Designing a minibinder against an (R)-stereoselective amidase

The target is an (R)-stereoselective amidase from unclassified Candidatus Hydrogenedentes.

Target sequence: MDADIALMPEMWSIGYTRFDPEKTGAREEFYYDALALQDETVQRFAMLARDLDMAIGFTYLEQFDPAPRNALTLFDRPGEVVFTYAKVHTSDFKSMEASMTPGEGFPTGVLNTRAGPVRVGSMICFDREQPESARILMLQGAELVLTPPMPAD

Starting binder: DDDDEVVEVEIVDAKEIKTSSGKSFIVLTFLLTRKTDKGVSSLEVVVIKPKDGNDDKIKKLLAQVMDMWAQ

Structure prediction before any mutation:
Amino acid sequence: MDADIALMPEMWSIGYTRFDPEKTGAREEFYYDALALQDETVQRFAMLARDLDMAIGFTYLEQFDPAPRNALTLFDRPGEVVFTYAKVHTSDFKSMEASMTPGEGFPTGVLNTRAGPVRVGSMICFDREQPESARILMLQGAELVLTPPMPAD
Amino acid sequence: DDDDEVVEVEIVDAKEIKTSSGKSFIVLTFLLTRKTDKGVSSLEVVVIKPKDGNDDKIKKLLAQVMDMWAQ
Repeated sequence: MDADIALMPEMWSIGYTRFDPEKTGAREEFYYDALALQDETVQRFAMLARDLDMAIGFTYLEQFDPAPRNALTLFDRPGEVVFTYAKVHTSDFKSMEASMTPGEGFPTGVLNTRAGPVRVGSMICFDREQPESARILMLQGAELVLTPPMPAD
Repeated sequence: DDDDEVVEVEIVDAKEIKTSSGKSFIVLTFLLTRKTDKGVSSLEVVVIKPKDGNDDKIKKLLAQVMDMWAQ
């Protein structure tokens, strides 16, 4: 019985991808890469969590109305969704984040560990620099805050 | 063709943390580097485990991540 948690880098599903929003069709191609929770790629991580008996924070461009979100879905050891969190504080000057829907809160959930249950939350990138993000998570009783590493190359 | 790829795994950070309730965890950061005839790319995966936990799951996880990443 252990509390292994694996955490993918921010925007793992599409990698470190930028596009020129002034280029015809570029925004639509970006939206085409968004994934829903039920998509095979996302569900592979749910099954991996179950098969390894390990929690996994999966990071992806999430299909969302009106535009995709920069999201993390946390799967517990059985492979069930604990929460989906989307980056709340997006930048307006970058083409990728300007084409996204901001998240609306900082959910938490409980993961079972060898030492007992642990309430877990998450913060992506710029949300870590906002004092209200950490305060909201602390008020919910979060003991671990999952911070995906920055996307590599 | 991509069949000549080399994937390397390296621990680039390791630290111990303690929660407000006194639970201790080890936080490991792995750097995965994929080298092909087309170039080099890398990504980081973070694993949080209990201090005295079993490491077998981590090896299986990283193998699956590398397989999915190579696509």

All structures and binding effects described here are computed predictions, and none has been measured.

1. After the binder edits K23L, V47I, L61Y and D67R, the predicted interface is less stable, so the starting design remains the reference, the best design so far. On the binder's helix, Y61 keeps leucine's contacts and adds target L48 and I56. On the second strand, L23 gives up a salt bridge to target E143 and contact with G116 and V118. The tyrosine may be costly too, since it brings a hydroxyl among nonpolar side chains.

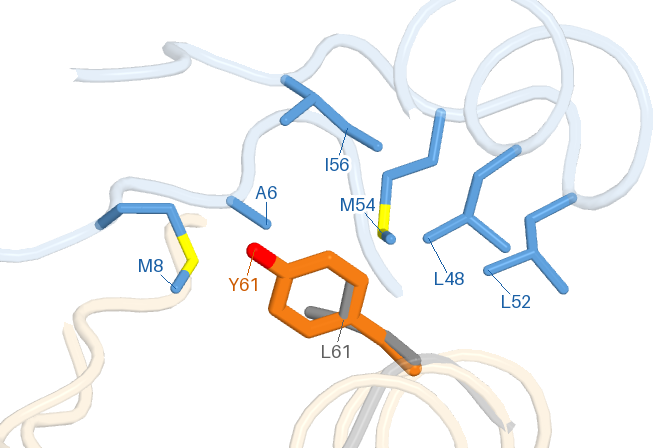
L61Y, with the old side chain in gray, the new one in orange, and target A6, M8, L48, L52, M54 and I56 in blue. The close-ups each come from a single predicted structure, whose polar contacts are dashed; the text goes by what most predictions agree on, which may be fewer bonds.

2. K23E, V45W, V46L and K57I give what is expected to be a far poorer binder than the reference. The variant cannot be placed reliably, so only the old contacts offer clues. Binder K23 pairs with target E143, and binder K57 with target D2 and D53. Removing both positive charges and adding a negative one probably suits these acidic neighbors badly.

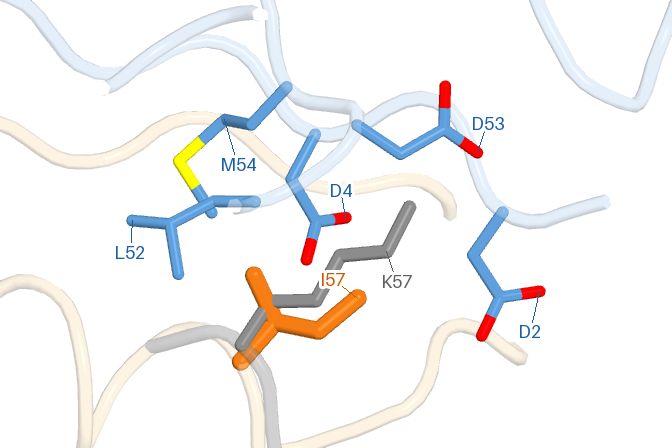
K57I with target D2, D4, L52, D53 and M54.

3. Relative to the reference, T19Y, V47F, L61P and Q64F make the modelled interaction much weaker, and no dependable binding geometry emerges. In the reference, binder L61 rests against target A6, L52 and M54, and binder Q64 against target L48. Proline could disrupt the helix that carries both, though this step does not isolate it.

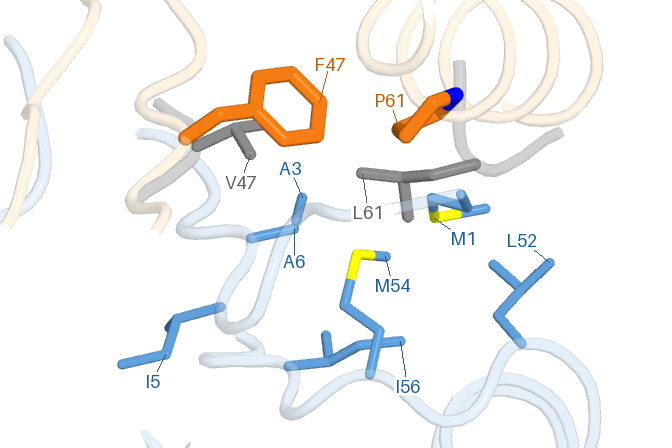
L61P and V47F with target I5, A6, L52, M54 and I56.

4. Introducing E44L, V46W, V47R and L61I severely impairs predicted binding and leaves the binder's placement uncertain. In the reference, V46 on the binder's third strand pairs backbone to backbone with target L7 and fits against L7 and P149. A bulky tryptophan may not fit there without disturbing the pairing.

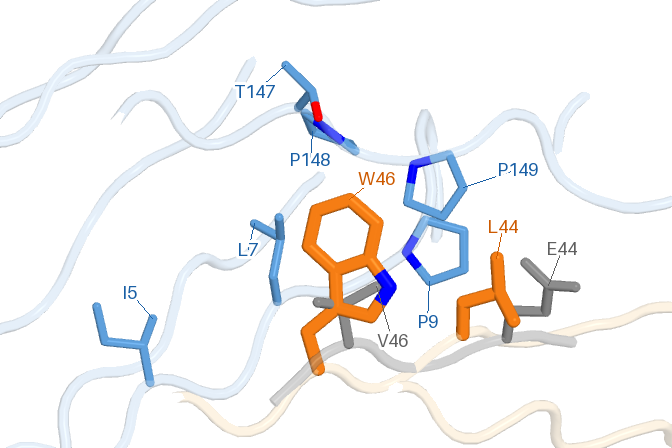
V46W and E44L with target I5, L7, P9 and P149.

5. The form with S42R, L43I, K60E and L61F is predicted to perform better than the reference. F61 keeps leucine's contacts with target A6, L52 and M54 and also reaches M8, F45, L48 and I56. The other edited positions change partners little, while binder N54, D56 and K57 make new contacts with target D2. Fuller packing of a hydrophobic pocket is a plausible reason, though the edits share the credit. All four carry forward as the new reference.

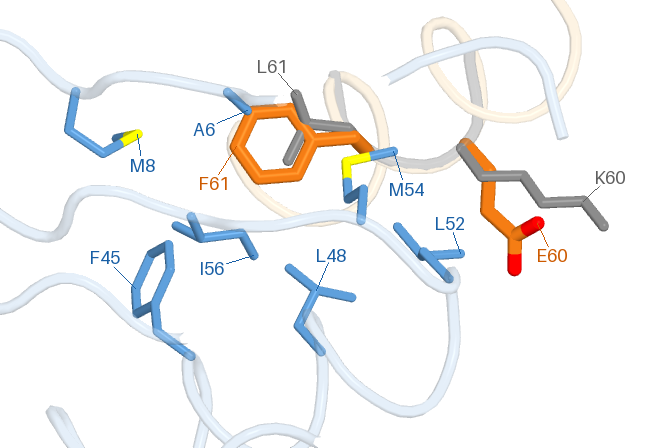
L61F and K60E with target A6, M8, F45, L48, L52, M54 and I56.

6. After I43L, I48E, D56T and F61I, the computed interface is far less stable, with no trustworthy arrangement of the two chains. In the reference, binder I48 pairs with the backbone of target D4 and I5 and leans on I5. Glutamate would put a charge on this nonpolar contact near an aspartate, while F61I takes the ring out of the pocket. Either could hurt.

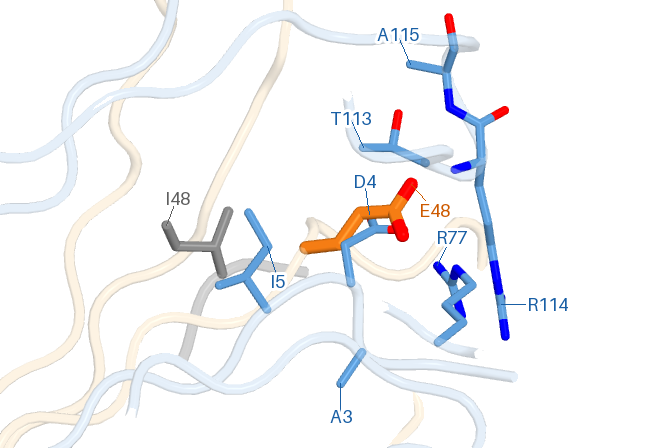
I48E, laid onto the earlier design's pose, with target D4, I5, T113 and R114.

7. K23Q, R42G, P50I and K57Q yield a poorer predicted binder than the reference. Q23 loses target V118 and the E143 salt bridge, and Q57 leaves target D2. Both glutamines hydrogen-bond to the target's backbone instead, which may not make up for the lysines' packing. Binder I43 also slips off target P9.

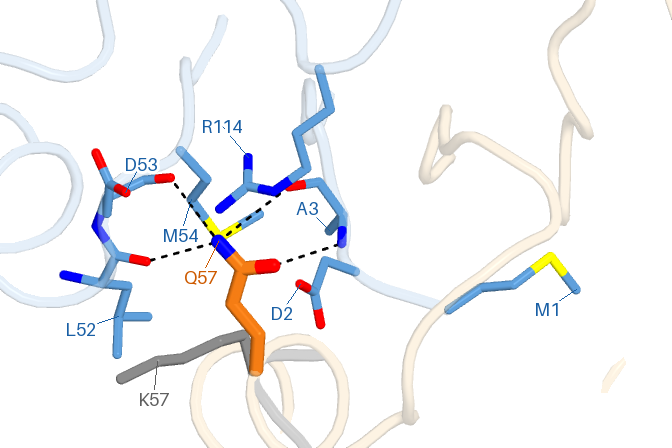
K57Q with target D2, A3, L52 and D53.

8. Compared with the reference, E44Q, N54K, D55N and M68P weaken the predicted interaction. Q44 still lies against target P149, but K54 only grazes target D2. P68 trades target R44 and F45 for W12, and binder F61 loses target M8 and L52. This suggests that proline near the helix's end disturbs packing further along it.

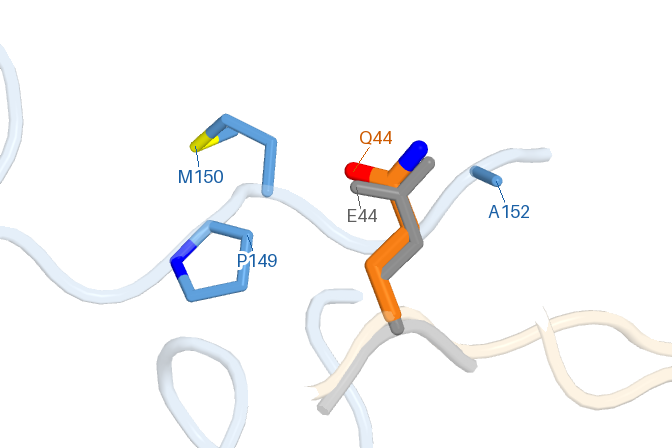
E44Q with target P149, M150 and A152.

9. Together, S21D, R42K, I48F and G53E are expected to impair binding. There are local gains: F48 reaches target L144 and L146, and E53 forms a salt bridge with target R114. However, the loop residue D21 replaces a hydrogen bond to target E143 with a nearby like charge, and that repulsion may outweigh them.

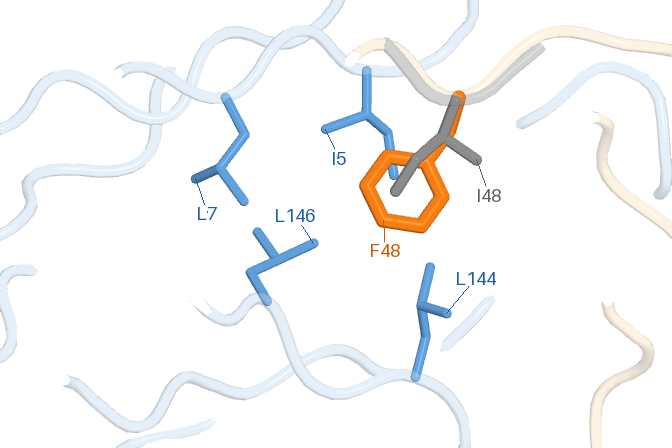
I48F with target I5, L7, L144 and L146.

10. The form with R42W, I43M, K57M and M68T performs worse than the reference in the prediction. W42 adds backbone pairing with target D153, and M43 reaches target W12 and A152. On the helix, binder D56 and M57 lose their hydrogen bonds to target D2, and T68 leaves target R44 and F45 for W12. The strand's gains apparently cannot offset losses at both ends of the helix.

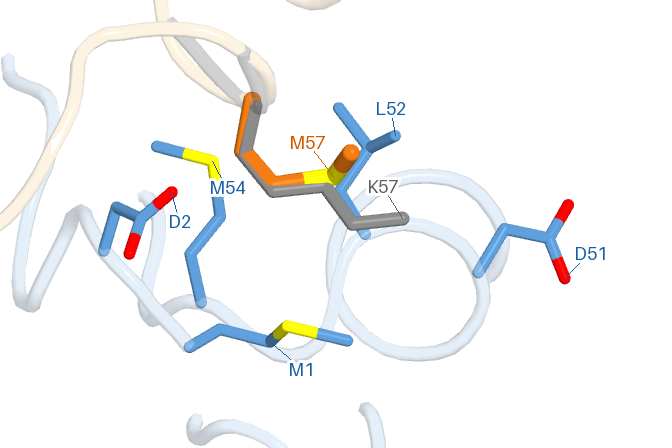
K57M with target M1, D2, D51, L52 and M54.

11. With S21R, I48W, N54K and F61Y, the modelled interface is less stable. R21 gains a salt bridge to target E143. W48 spreads onto target L7, L144 and L146 but loses backbone pairing with D4, and binder V46 no longer packs against target L7. K54 leaves target D2, and Y61 misses target M8 and F45. Crowding on the strand and a hydroxyl in the pocket are both possible causes.

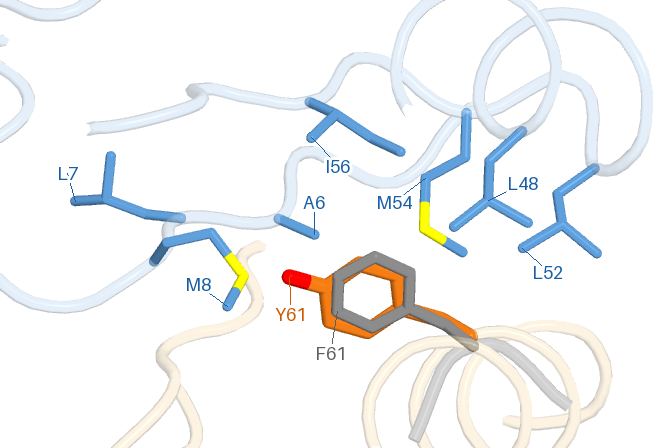
F61Y with target A6, M8, L48, L52, M54 and I56.

12. K49P, D55E, K57Y and E60Q are predicted to make a far poorer binder than the reference. E55 and Y57 lose backbone hydrogen bonds to target D2, and binder I48 loses its pairing with target D4. Proline has no amide hydrogen and restricts the backbone, so P49 may fray the end of the third strand and shift the following loop.

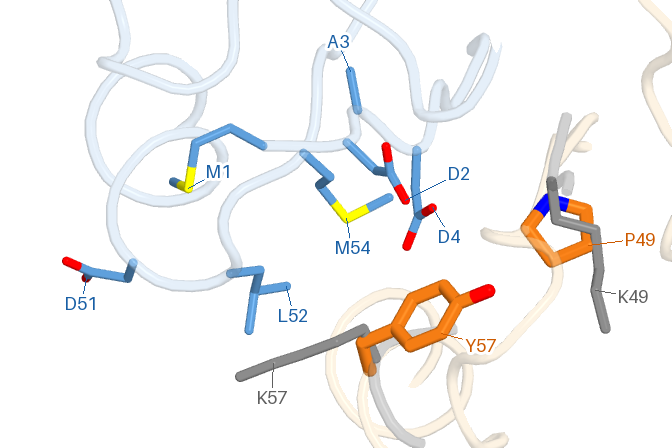
K57Y and K49P with target D2, A3, D4 and L52.

13. Relative to the reference, S21Y, F25T, V47M and M68V make the computed interaction much weaker. V68 retains target R44 and F45, and M47 settles against target A6 and M54. Meanwhile, binder T19 and Y21 lose target E143, and T25 loses target T113. The binder's first two strands and their connecting loop seem to be lifting away.

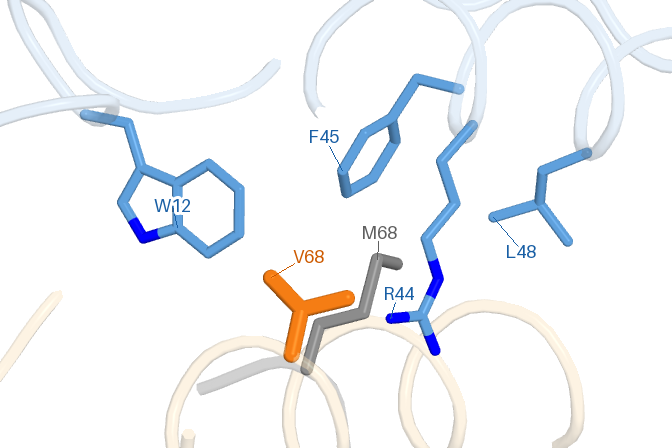
M68V with target W12, R44, F45 and L48.

14. Introducing A14E, T19I, V45I and N54G improves predicted binding. On the first strand, I19 gives up threonine's hydrogen bond to target E143 but stays against it and adds target V118. I45 keeps target M8, E14 makes no lasting contact, and G54 loosens from target D2 as binder I58 moves in. Binder K23 loses its salt bridge to target E143, so that bridge appears dispensable. Added nonpolar packing may explain the gain, though no edit is isolated. All four join the reference.

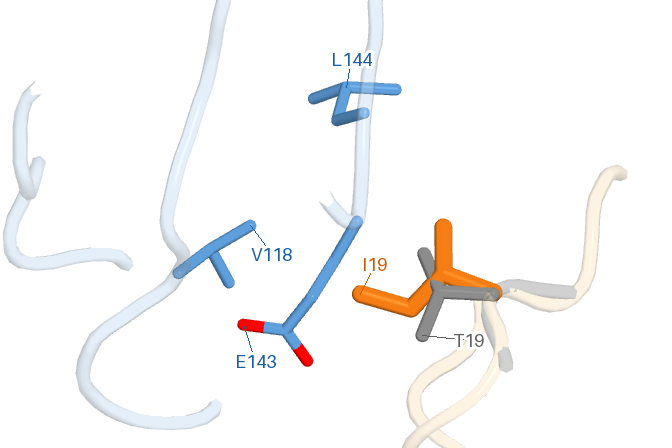
T19I with target V118, E143 and L144.

15. The form with E44Y, I48M, F61I and M68V is expected to perform far worse than the new reference. Y44 adds target A152 and M48 adds target L144, but I61 loses target A6, M8, F45 and I56. Binder I58 also leaves target D2 and A3. The shorter, branched side chain at position 61 probably leaves the pocket underfilled.

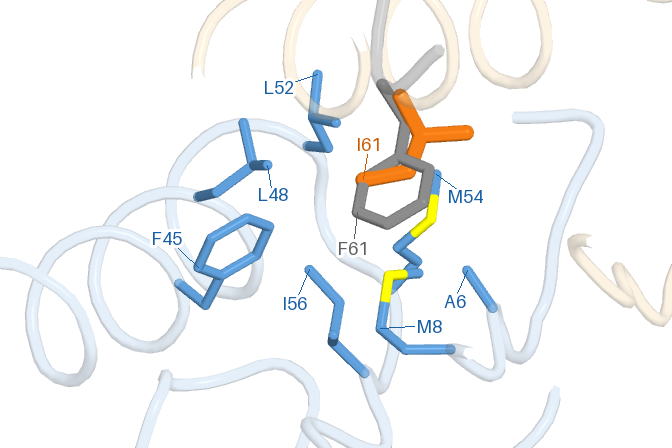
F61I with target A6, M8, F45, L48, L52, M54 and I56.

16. After F25H, Q64M, D67T and Q71L, the predicted interface is far less stable. H25 loses target T113, while binder S21 and K23 lose contacts with target E143, G116 and V118. On the helix, M64 and T67 give up a hydrogen bond and a salt bridge, respectively, to target R44. Loosening two separate patches may explain the size of the drop.

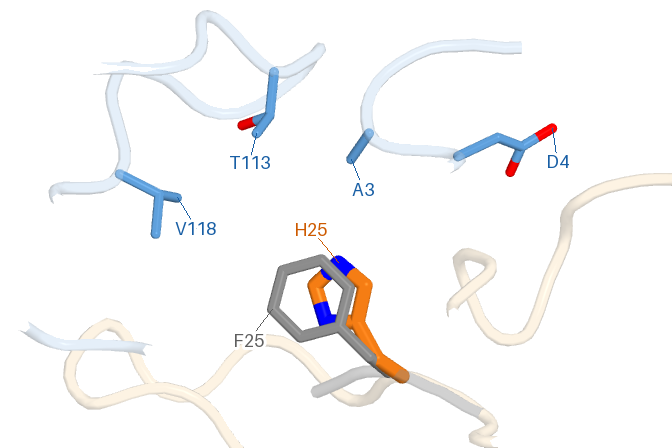
F25H with target A3, D4, T113 and V118.

The best design overall comes from step 14. It carries A14E, T19I, S42R, L43I, V45I, N54G, K60E and L61F, and is predicted to bind better than the start, with a confidently modelled interface.

Final binder: DDDDEVVEVEIVDEKEIKISSGKSFIVLTFLLTRKTDKGVSRIEIVVIKPKDGGDDKIKEFLAQVMDMWAQ

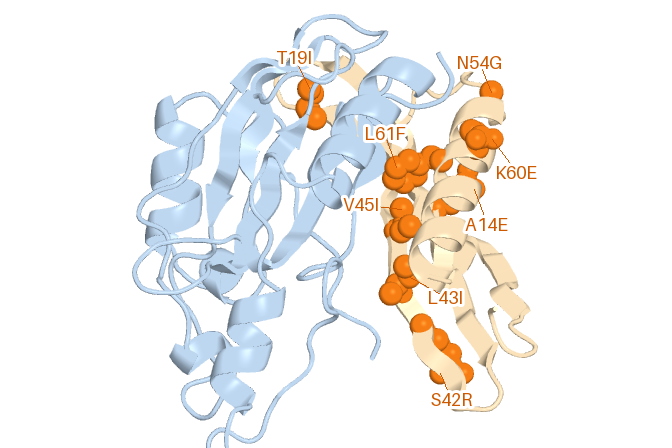
The final complex, with the target in pale blue, the binder in pale orange, and side chains that differ from the start as orange spheres.

For this target, the predictions favor a paired strand beside a helix that fills a hydrophobic pocket. Binder V46 and I48 pair with the backbone of target D4, I5 and L7, and medium-sized aliphatic side chains appear to suit this strand. At binder position 61, phenylalanine reaches more of the pocket formed by target A6, M8, F45, L48, L52, M54 and I56 than leucine, isoleucine or tyrosine does.

Around this core, the favored binder holds target D2 through backbone hydrogen bonds from positions 55 to 57. It offers target R44 a polar Q64 and an acidic D67, with a long M68 against target R44 and F45. On the other flank, it sets a nonpolar I19 and the long chain of K23 against target V118, a small hydrogen-bonding S21 by target E143, and an aromatic F25 on target T113.

The predictions disfavor proline in the binder's helix or pairing strand, acidic residues at 21, 23 or 48, aromatics at 46 or 48, smaller polar residues at 25, and replacing K57 or M68. Each of these preferences is inferred from edits made in groups. Across the steps, new contacts often fail to pay off when the strand pairing, the pocket or a flank loosens at the same time.